The target is a TIGR02444 family protein from an unclassified Brevundimonas.

Target sequence: MSATGFWDWALEAYGRAGVAEACVDLQDRHGQCVPLLLWAAWIASRDESASDDTLEAACDIARAWDETTLDALRALRRKLKSPHPDIEAGARLDVRQKTIELERRAERHLMQALETLPREAAPGADTLQTLVAVTRVWSPVTPRKELQTLTACLSA

Starting minibinder sequence: SSEIPRLLEKLLEEGKINEAHLYVFNTKLLVLESIVESRGDVSEEEFEERLASAIREFEEFVDSLRDRLSPEEIEEVKRAYRRLVREER

This is the structural model for those sequences.
Amino acid sequence: MSATGFWDWALEAYGRAGVAEACVDLQDRHGQCVPLLLWAAWIASRDESASDDTLEAACDIARAWDETTLDALRALRRKLKSPHPDIEAGARLDVRQKTIELERRAERHLMQALETLPREAAPGADTLQTLVAVTRVWSPVTPRKELQTLTACLSA
Amino acid sequence: SSEIPRLLEKLLEEGKINEAHLYVFNTKLLVLESIVESRGDVSEEEFEERLASAIREFEEFVDSLRDRLSPEEIEEVKRAYRRLVREER
Repeated sequence: MSATGFWDWALEAYGRAGVAEACVDLQDRHGQCVPLLLWAAWIASRDESASDDTLEAACDIARAWDETTLDALRALRRKLKSPHPDIEAGARLDVRQKTIELERRAERHLMQALETLPREAAPGADTLQTLVAVTRVWSPVTPRKELQTLTACLSA
Repeated sequence: SSEIPRLLEKLLEEGKINEAHLYVFNTKLLVLESIVESRGDVSEEEFEERLASAIREFEEFVDSLRDRLSPEEIEEVKRAYRRLVREER
């Protein structure tokens, strides 16, 4: 496993102060896709850019994966927060933790798929601009303030 | 092992951490898993450096929660993680 691959980069990025918190906020409150955001930040960090066709492909892959896999895992995780009168809390929470693990593994696989997409050299690539570019394809609303927060945490 | 996940869910249920904190904790557990999976593909020196870094970053994150967690809870989580690292070596 290379220290310069996307998955390895993403693991390191999660450890930077504030990054994971910003990612969860973007995902849970603003409907964004964290693997896509980190992918955009990663390619920008490599002085690369993605064509419109690549951005559309990235979003198509992520949307299909969310629709078939991640959405269901997230819904189950959220439902498992509530007590069930006939199931012990320890048993419910054990299942919840396994669901969270599956969610993270599913995100890992999505990130691995995104890594294969074509990119072009772009000296001086801007992280925020790349995040905005992908979110414009992903969703009707671009949460610029929250993307700025993520960008700031990544450059620290 | 199930020690860390059980502790984290207890803290979540008690309102001492939130879902964003749990996301961070689970991401850091994946970091450890990735390091262990890399054994044999990296030098022993690099492997040990990655483990040391993972421990430091995990403990720094737990320390960042000192306004939410008692000193005893902080130490319990750190100790559980160190046990997990030892088991995975």

All complexes described here are computer models, so every structure and binding outcome is a prediction rather than a measurement.

The first step makes the substitutions L30F/E33Q in the binder's second helix, and the modelled interface improves. L30 lay against only the target's R104, whereas the larger ring of F30 also reaches W7, R105 and R108. Aromatic rings pack well against tryptophan and the long side chains of arginines. Binder E33 had a salt bridge to target R105 but sat near the like-charged E101, and neutral Q33 gives up both the attraction and the repulsion. Binder N26 also loses a hydrogen bond to target Q97. Either substitution could account for the gain, and both are carried forward.

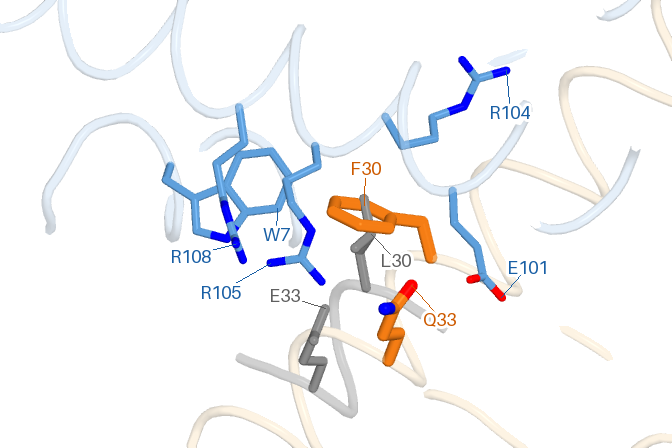
L30F/E33Q near target W7, E101, R104, R105 and R108, with old side chains in gray, new ones in orange and target residues in blue. Each close-up shows one of several predicted models, with close polar atoms joined by dashes; the text goes by what most predictions agree on, which may be fewer bonds.

Next comes E19Q, also in the second helix, and its predicted effect is strongly negative. Binder E19 rests against the target's K81 and forms a salt bridge with it. Glutamine has nearly the same shape but no charge, and with it the binder no longer takes up a reliable position on the target. This suggests that the charge itself matters, and E19 stays.

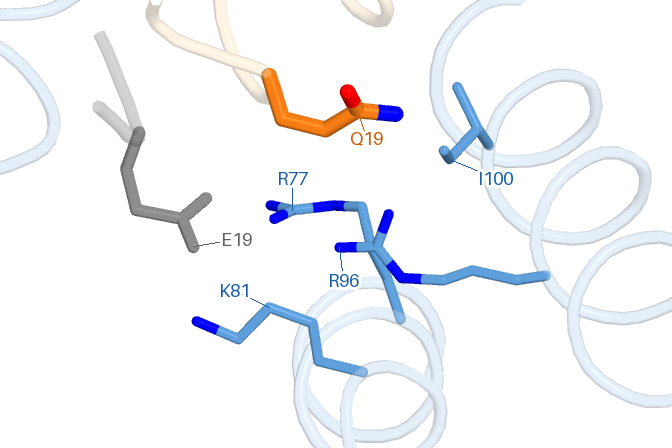
E19Q laid onto the earlier design's pose, with target R77, K81, R96 and I100.

N26Q is predicted to be harmless, leaving the design about level with the best design so far. Binder N26 lies against the target's I100. Glutamine keeps that contact and, being one carbon longer, places its amide within hydrogen-bonding reach of target Q97. The added bond brings no clear benefit, so N26 is retained.

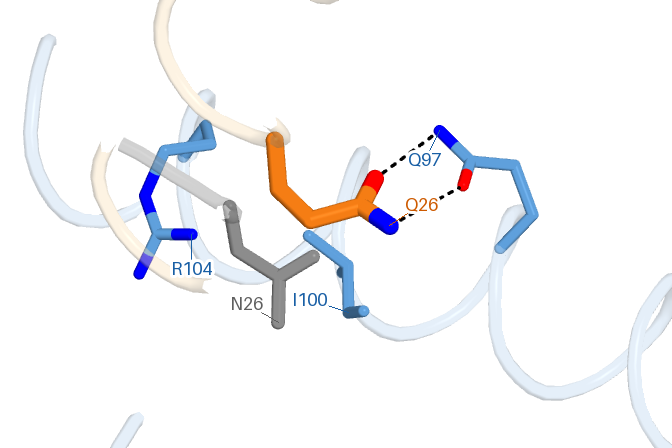
N26Q beside target Q97, I100 and R104.

With N26I, the modelled interface deteriorates. Isoleucine sits against target I100 just as asparagine does, so the contacts alone do not explain the loss. A hydrophobic partner for I100 might seem attractive, but the target's polar Q97 is also nearby, and an amide may suit this mixed surface better. The substitution is dropped.

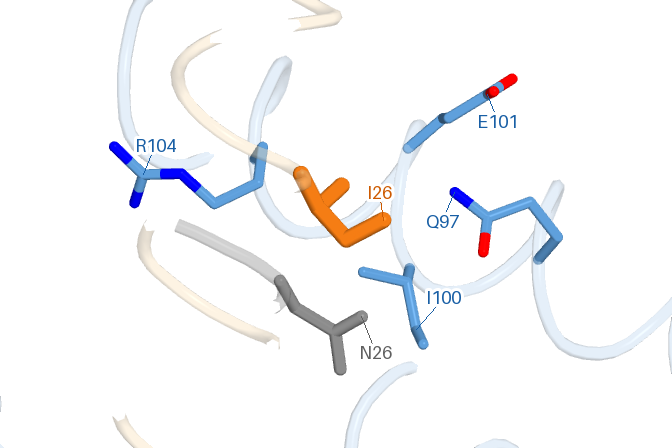
N26I among target Q97, I100, E101 and R104.

The pair A20R/E37V is predicted to be very harmful. Binder A20 fits its methyl group against the target's V24, while binder E37, farther along the same helix, forms salt bridges with target R105 and R108. The variant has no dependable binding arrangement to inspect. Arginine may be too large for the first site, and valine cannot pair with charges at the second, but the two effects cannot be separated. Neither substitution is kept.

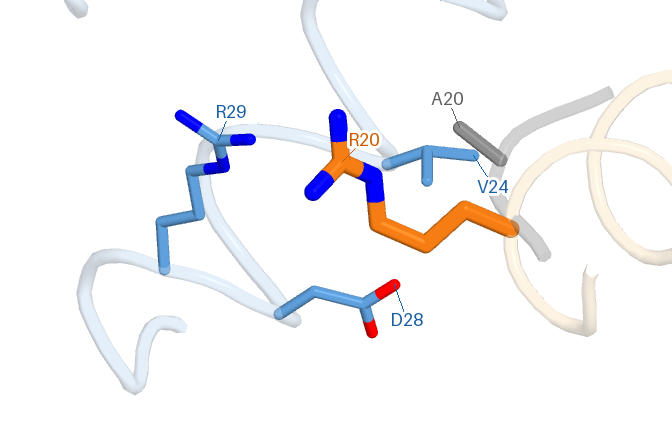
A20R with target V24, D28 and R29.

N26L has a negative predicted effect. Where binder N26 lay against target I100, the leucine variant cannot be placed with confidence. Leucine is close to asparagine in shape and, unlike isoleucine, does not branch at its first side-chain carbon. Since both hydrophobic residues do worse while glutamine is tolerated, the missing polar group is the more likely cause. N26 remains.

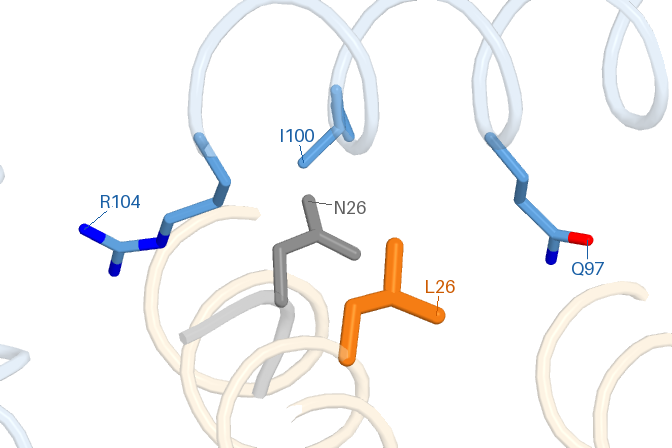
N26L next to target Q97, I100 and R104.

The following step, L29F, is predicted to be harmful. Binder L29 only grazes the target's Q97, and the larger ring does no more. Elsewhere, binder Y23 and N26 gain hydrogen bonds to target E107 and Q97, respectively, while binder V24 leaves target A20 and binder E37 loses its salt bridge to target R108. These mixed shifts give no clear reason for the decline, and leucine stays.

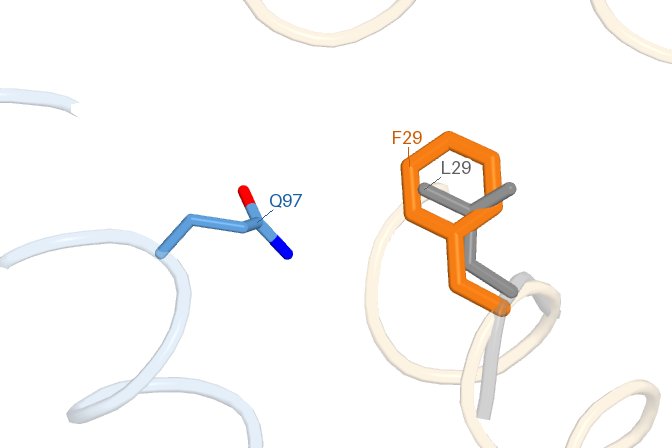
L29F near target Q97, with the old binder laid onto the new pose.

When F30Y/Q33D is introduced, the modelled interface deteriorates sharply. Binder F30 had been nestled among target W7, R104, R105 and R108, with Q33 just brushing E101 and R105, and the variant finds no convincing placement. Tyrosine adds a hydroxyl that may have no room or partner, and aspartate brings a negative charge back near the target's E101. Either could be responsible, and both are discarded.

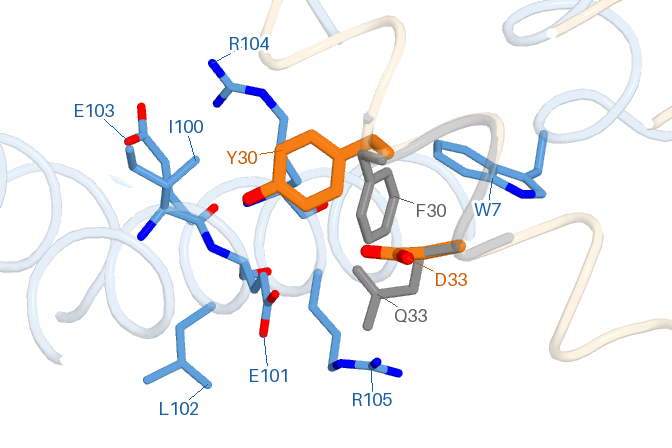
F30Y/Q33D laid onto the earlier design's pose, with target W7 and the stretch from I100 to R105.

For V24F/F30I, the predicted effect is strongly negative. Binder V24 lies against the target's A20 and E21, where a phenyl ring may be too bulky. At binder position 30, isoleucine lacks the broad, flat face that phenylalanine presents to target W7 and the neighbouring arginines. The model yields no trustworthy complex, so both explanations are inferences. V24 and F30 are retained.

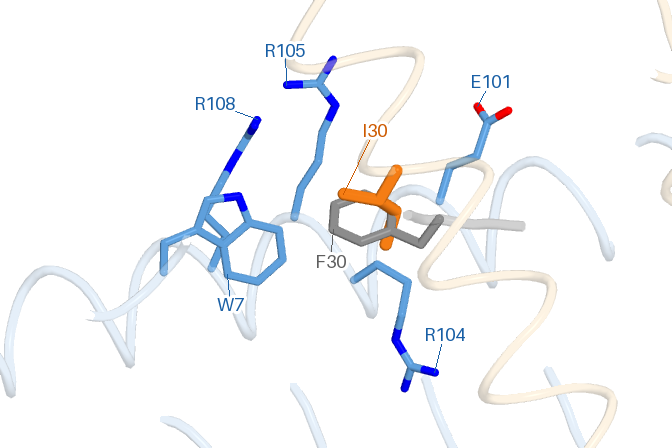
F30I among target W7, E101, R104, R105 and R108.

S34E improves the modelled interface greatly. The short binder S34 simply touched the target's L11. Glutamate reaches farther, hydrogen bonding to target W7 and lying along R108, with which it forms a salt bridge. A carboxylate suits this spot because it can accept a bond from the tryptophan's ring NH while pairing with the arginine's positive charge.

The rest of the helix adjusts as well. Binder Y23 gains a hydrogen bond to target E107, binder V24 replaces T27 against target Y14, and binder A20 replaces V24 against target A20. Binder E37 gives up its salt bridge to R108. E34 becomes part of the best design so far.

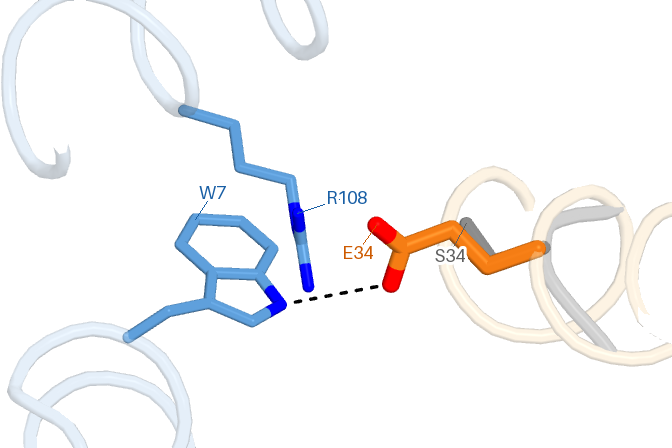
S34E with target W7 and R108, the old binder laid onto the new pose.

T27N/E34F is predicted to be highly harmful. At binder position 27, asparagine preserves threonine's hydrogen bond to target R104 and adds contact with L11. Binder F34 still lies against target R108 but loses both the salt bridge and the hydrogen bond to W7. A salt bridge gained between binder E9 and target R96 does not compensate. The lost contacts point toward position 34, though T27N may contribute, and neither substitution is adopted.

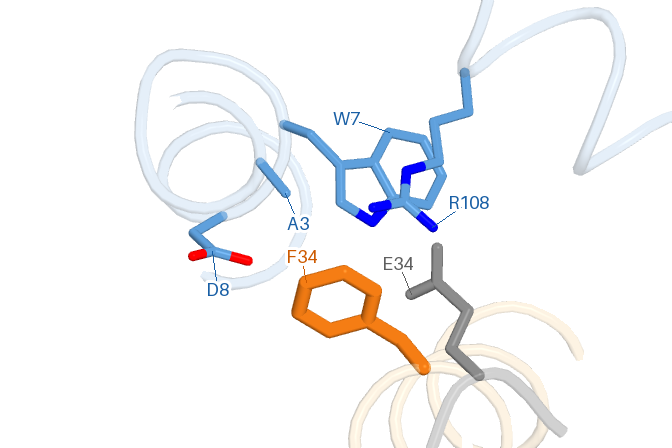
E34F near target A3, W7, D8 and R108.

The substitution A20E makes the modelled interface deteriorate severely. Binder A20 is tucked against the target's A20, E21 and V24, and with glutamate there the binder has no well-defined position. The longer side chain probably crowds this close approach, and its charge may repel target E21. The earlier arginine variant also fared badly, although it carried a second substitution, so size is a plausible common factor. Alanine stays.

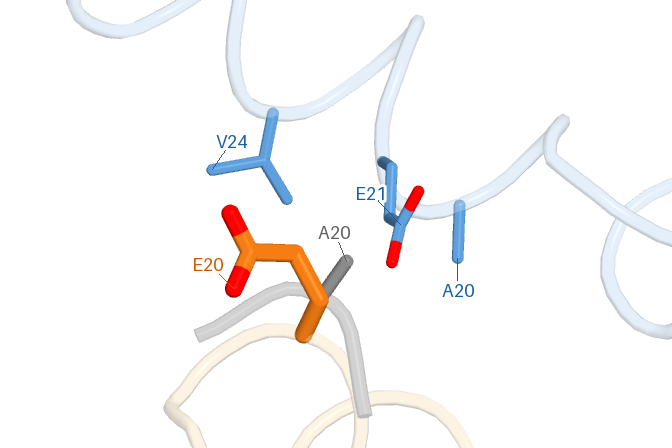
A20E facing target A20, E21 and V24.

N26D/F30L has a large negative predicted effect, and the resulting complex is too uncertain to read. In the best design so far, binder N26 hydrogen bonds to target Q97 and touches I100, while F30 contacts W7, E101, R104, R105 and R108. Aspartate replaces a neutral amide with a charge beside the hydrophobic I100, and leucine removes the ring. The starting design could dock with L30, so aspartate may well share the blame. Both are set aside.

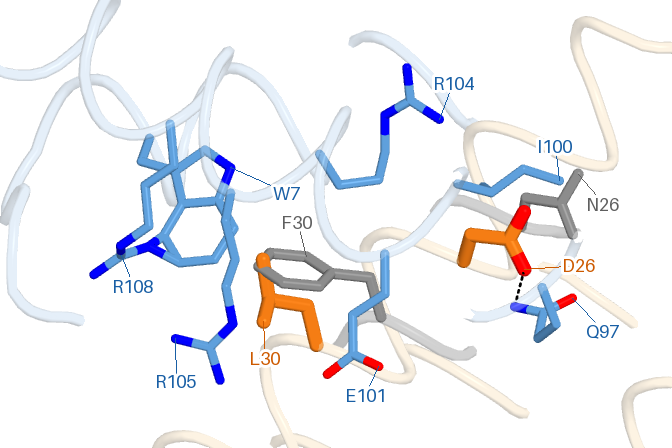
N26D/F30L with target W7, Q97, I100, E101, R104, R105 and R108.

L22H, in the second helix, is predicted to be helpful. Binder L22 has no consistent target contact at this stage, and histidine only skims the target's R96 and I100. In the first helix, binder E9 gains packing and a salt bridge with R96. Binder E34 now packs against target W7 instead of R108, keeping its salt bridge, and binder E37 is no longer close to the like-charged target E101. Histidine's own contacts hardly explain the gain, which may come from these indirect shifts. H22 is carried forward.

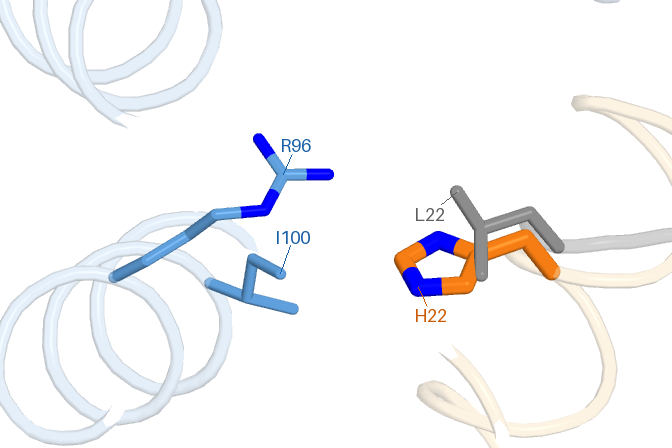
L22H beside target R96 and I100.

E19Q is tried again, now with E34 and H22 present, and is predicted to be very harmful. Binder E19 still forms its salt bridge with target K81, and removing the charge again leaves the binder without a reliable placement. The improvements elsewhere apparently cannot stand in for this charge pair, so E19 is kept.

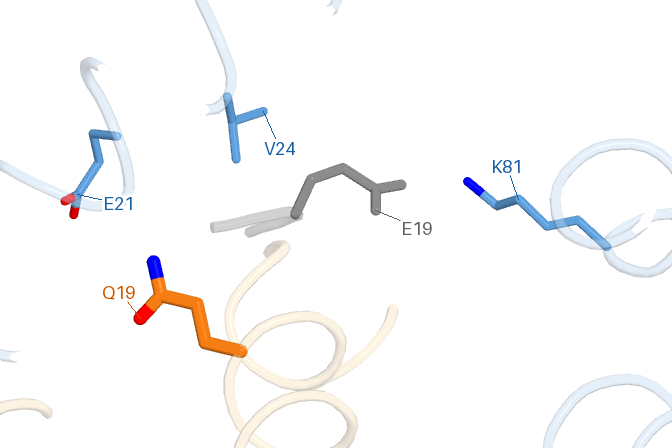
E19Q laid onto the earlier design's pose, with target E21, V24 and K81.

With E34Y, the predicted effect is negative. Binder E34 packs against and hydrogen bonds to target W7 and pairs with R108, whereas tyrosine only rests against R108. Binder V24 also loses contact with target Y14, while binder A20 gains contact with target V24. As a lone substitution, this supports the inference that an aromatic ring is a poor replacement for the carboxylate here. E34 remains.

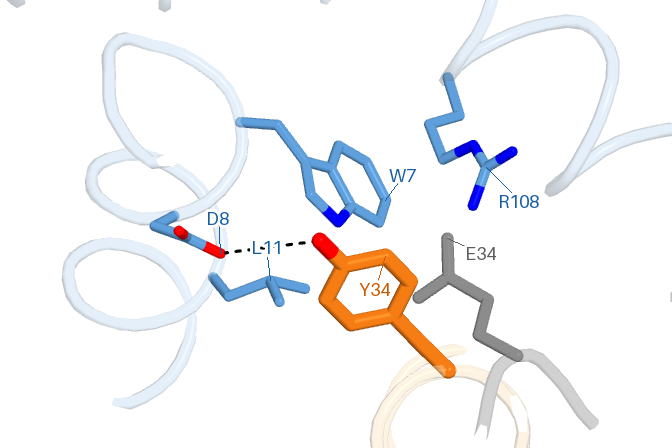
E34Y among target W7, D8, L11 and R108.

Q33L leaves the modelled interface about as good as before. Binder Q33 now lies against target E101 and hydrogen bonds to it, and leucine keeps only the packing. Binder E9 also loses its packing on target R96. The hydrogen bond seems dispensable, so a neutral side chain of about this size may be enough. With no gain from leucine, Q33 is retained.

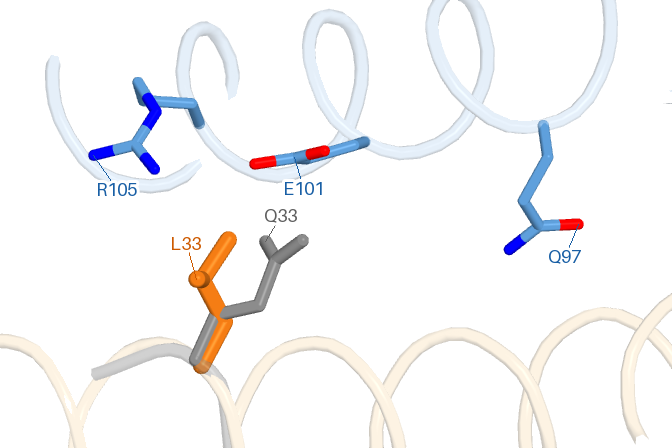
Q33L near target Q97, E101 and R105.

Under T27I/V31A, the modelled interface deteriorates badly, and no credible docking emerges. Binder T27 hydrogen bonds to target R104, which isoleucine's side chain cannot do. Binder V31 packs against target L11, and alanine may be too short to fill that space. Either loss could explain the outcome, and neither substitution is kept.

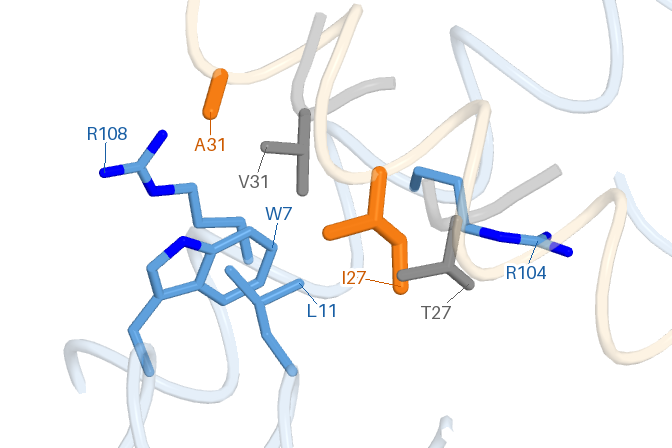
T27I/V31A with target W7, L11, R104 and R108.

The best design overall carries L22H/L30F/E33Q/S34E. Its interface is modelled with confidence and is predicted to be far better than that of the starting design.

Final sequence: SSEIPRLLEKLLEEGKINEAHHYVFNTKLFVLQEIVESRGDVSEEEFEERLASAIREFEEFVDSLRDRLSPEEIEEVKRAYRRLVREER

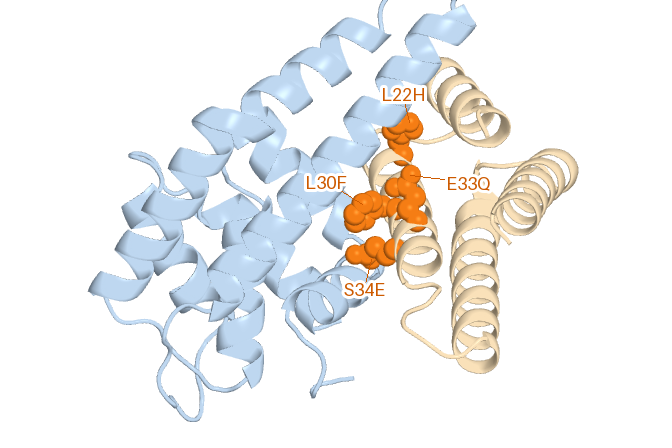
The whole final complex, with the target in pale blue, the binder in pale orange and the side chains that differ from the start as orange spheres.

For this target, the predictions favor a binder helix with acidic residues at two well-separated sites: E19 pairing with target K81, and E34 engaging target W7 and R108. These have the clearest support from single substitutions. Between them, the models favor a small residue at binder position 20 and a neutral amide at 26. They also favor phenylalanine at 30, among the target's W7 and arginines, although it was only ever changed alongside another residue. Binder position 33 accepts glutamine or leucine, and histidine is preferred to leucine at 22, perhaps indirectly.

The remaining contacts have not been tested on their own. Binder Y23 and V24 lie against target Y14, T27 hydrogen bonds to R104, and V31 meets L11, while binder E9 and E37 pair with target R96 and R105, respectively. The predictions argue against neutralizing binder E19, placing long charged side chains at 20, making 26 hydrophobic, or putting aromatic rings at 29 or 34.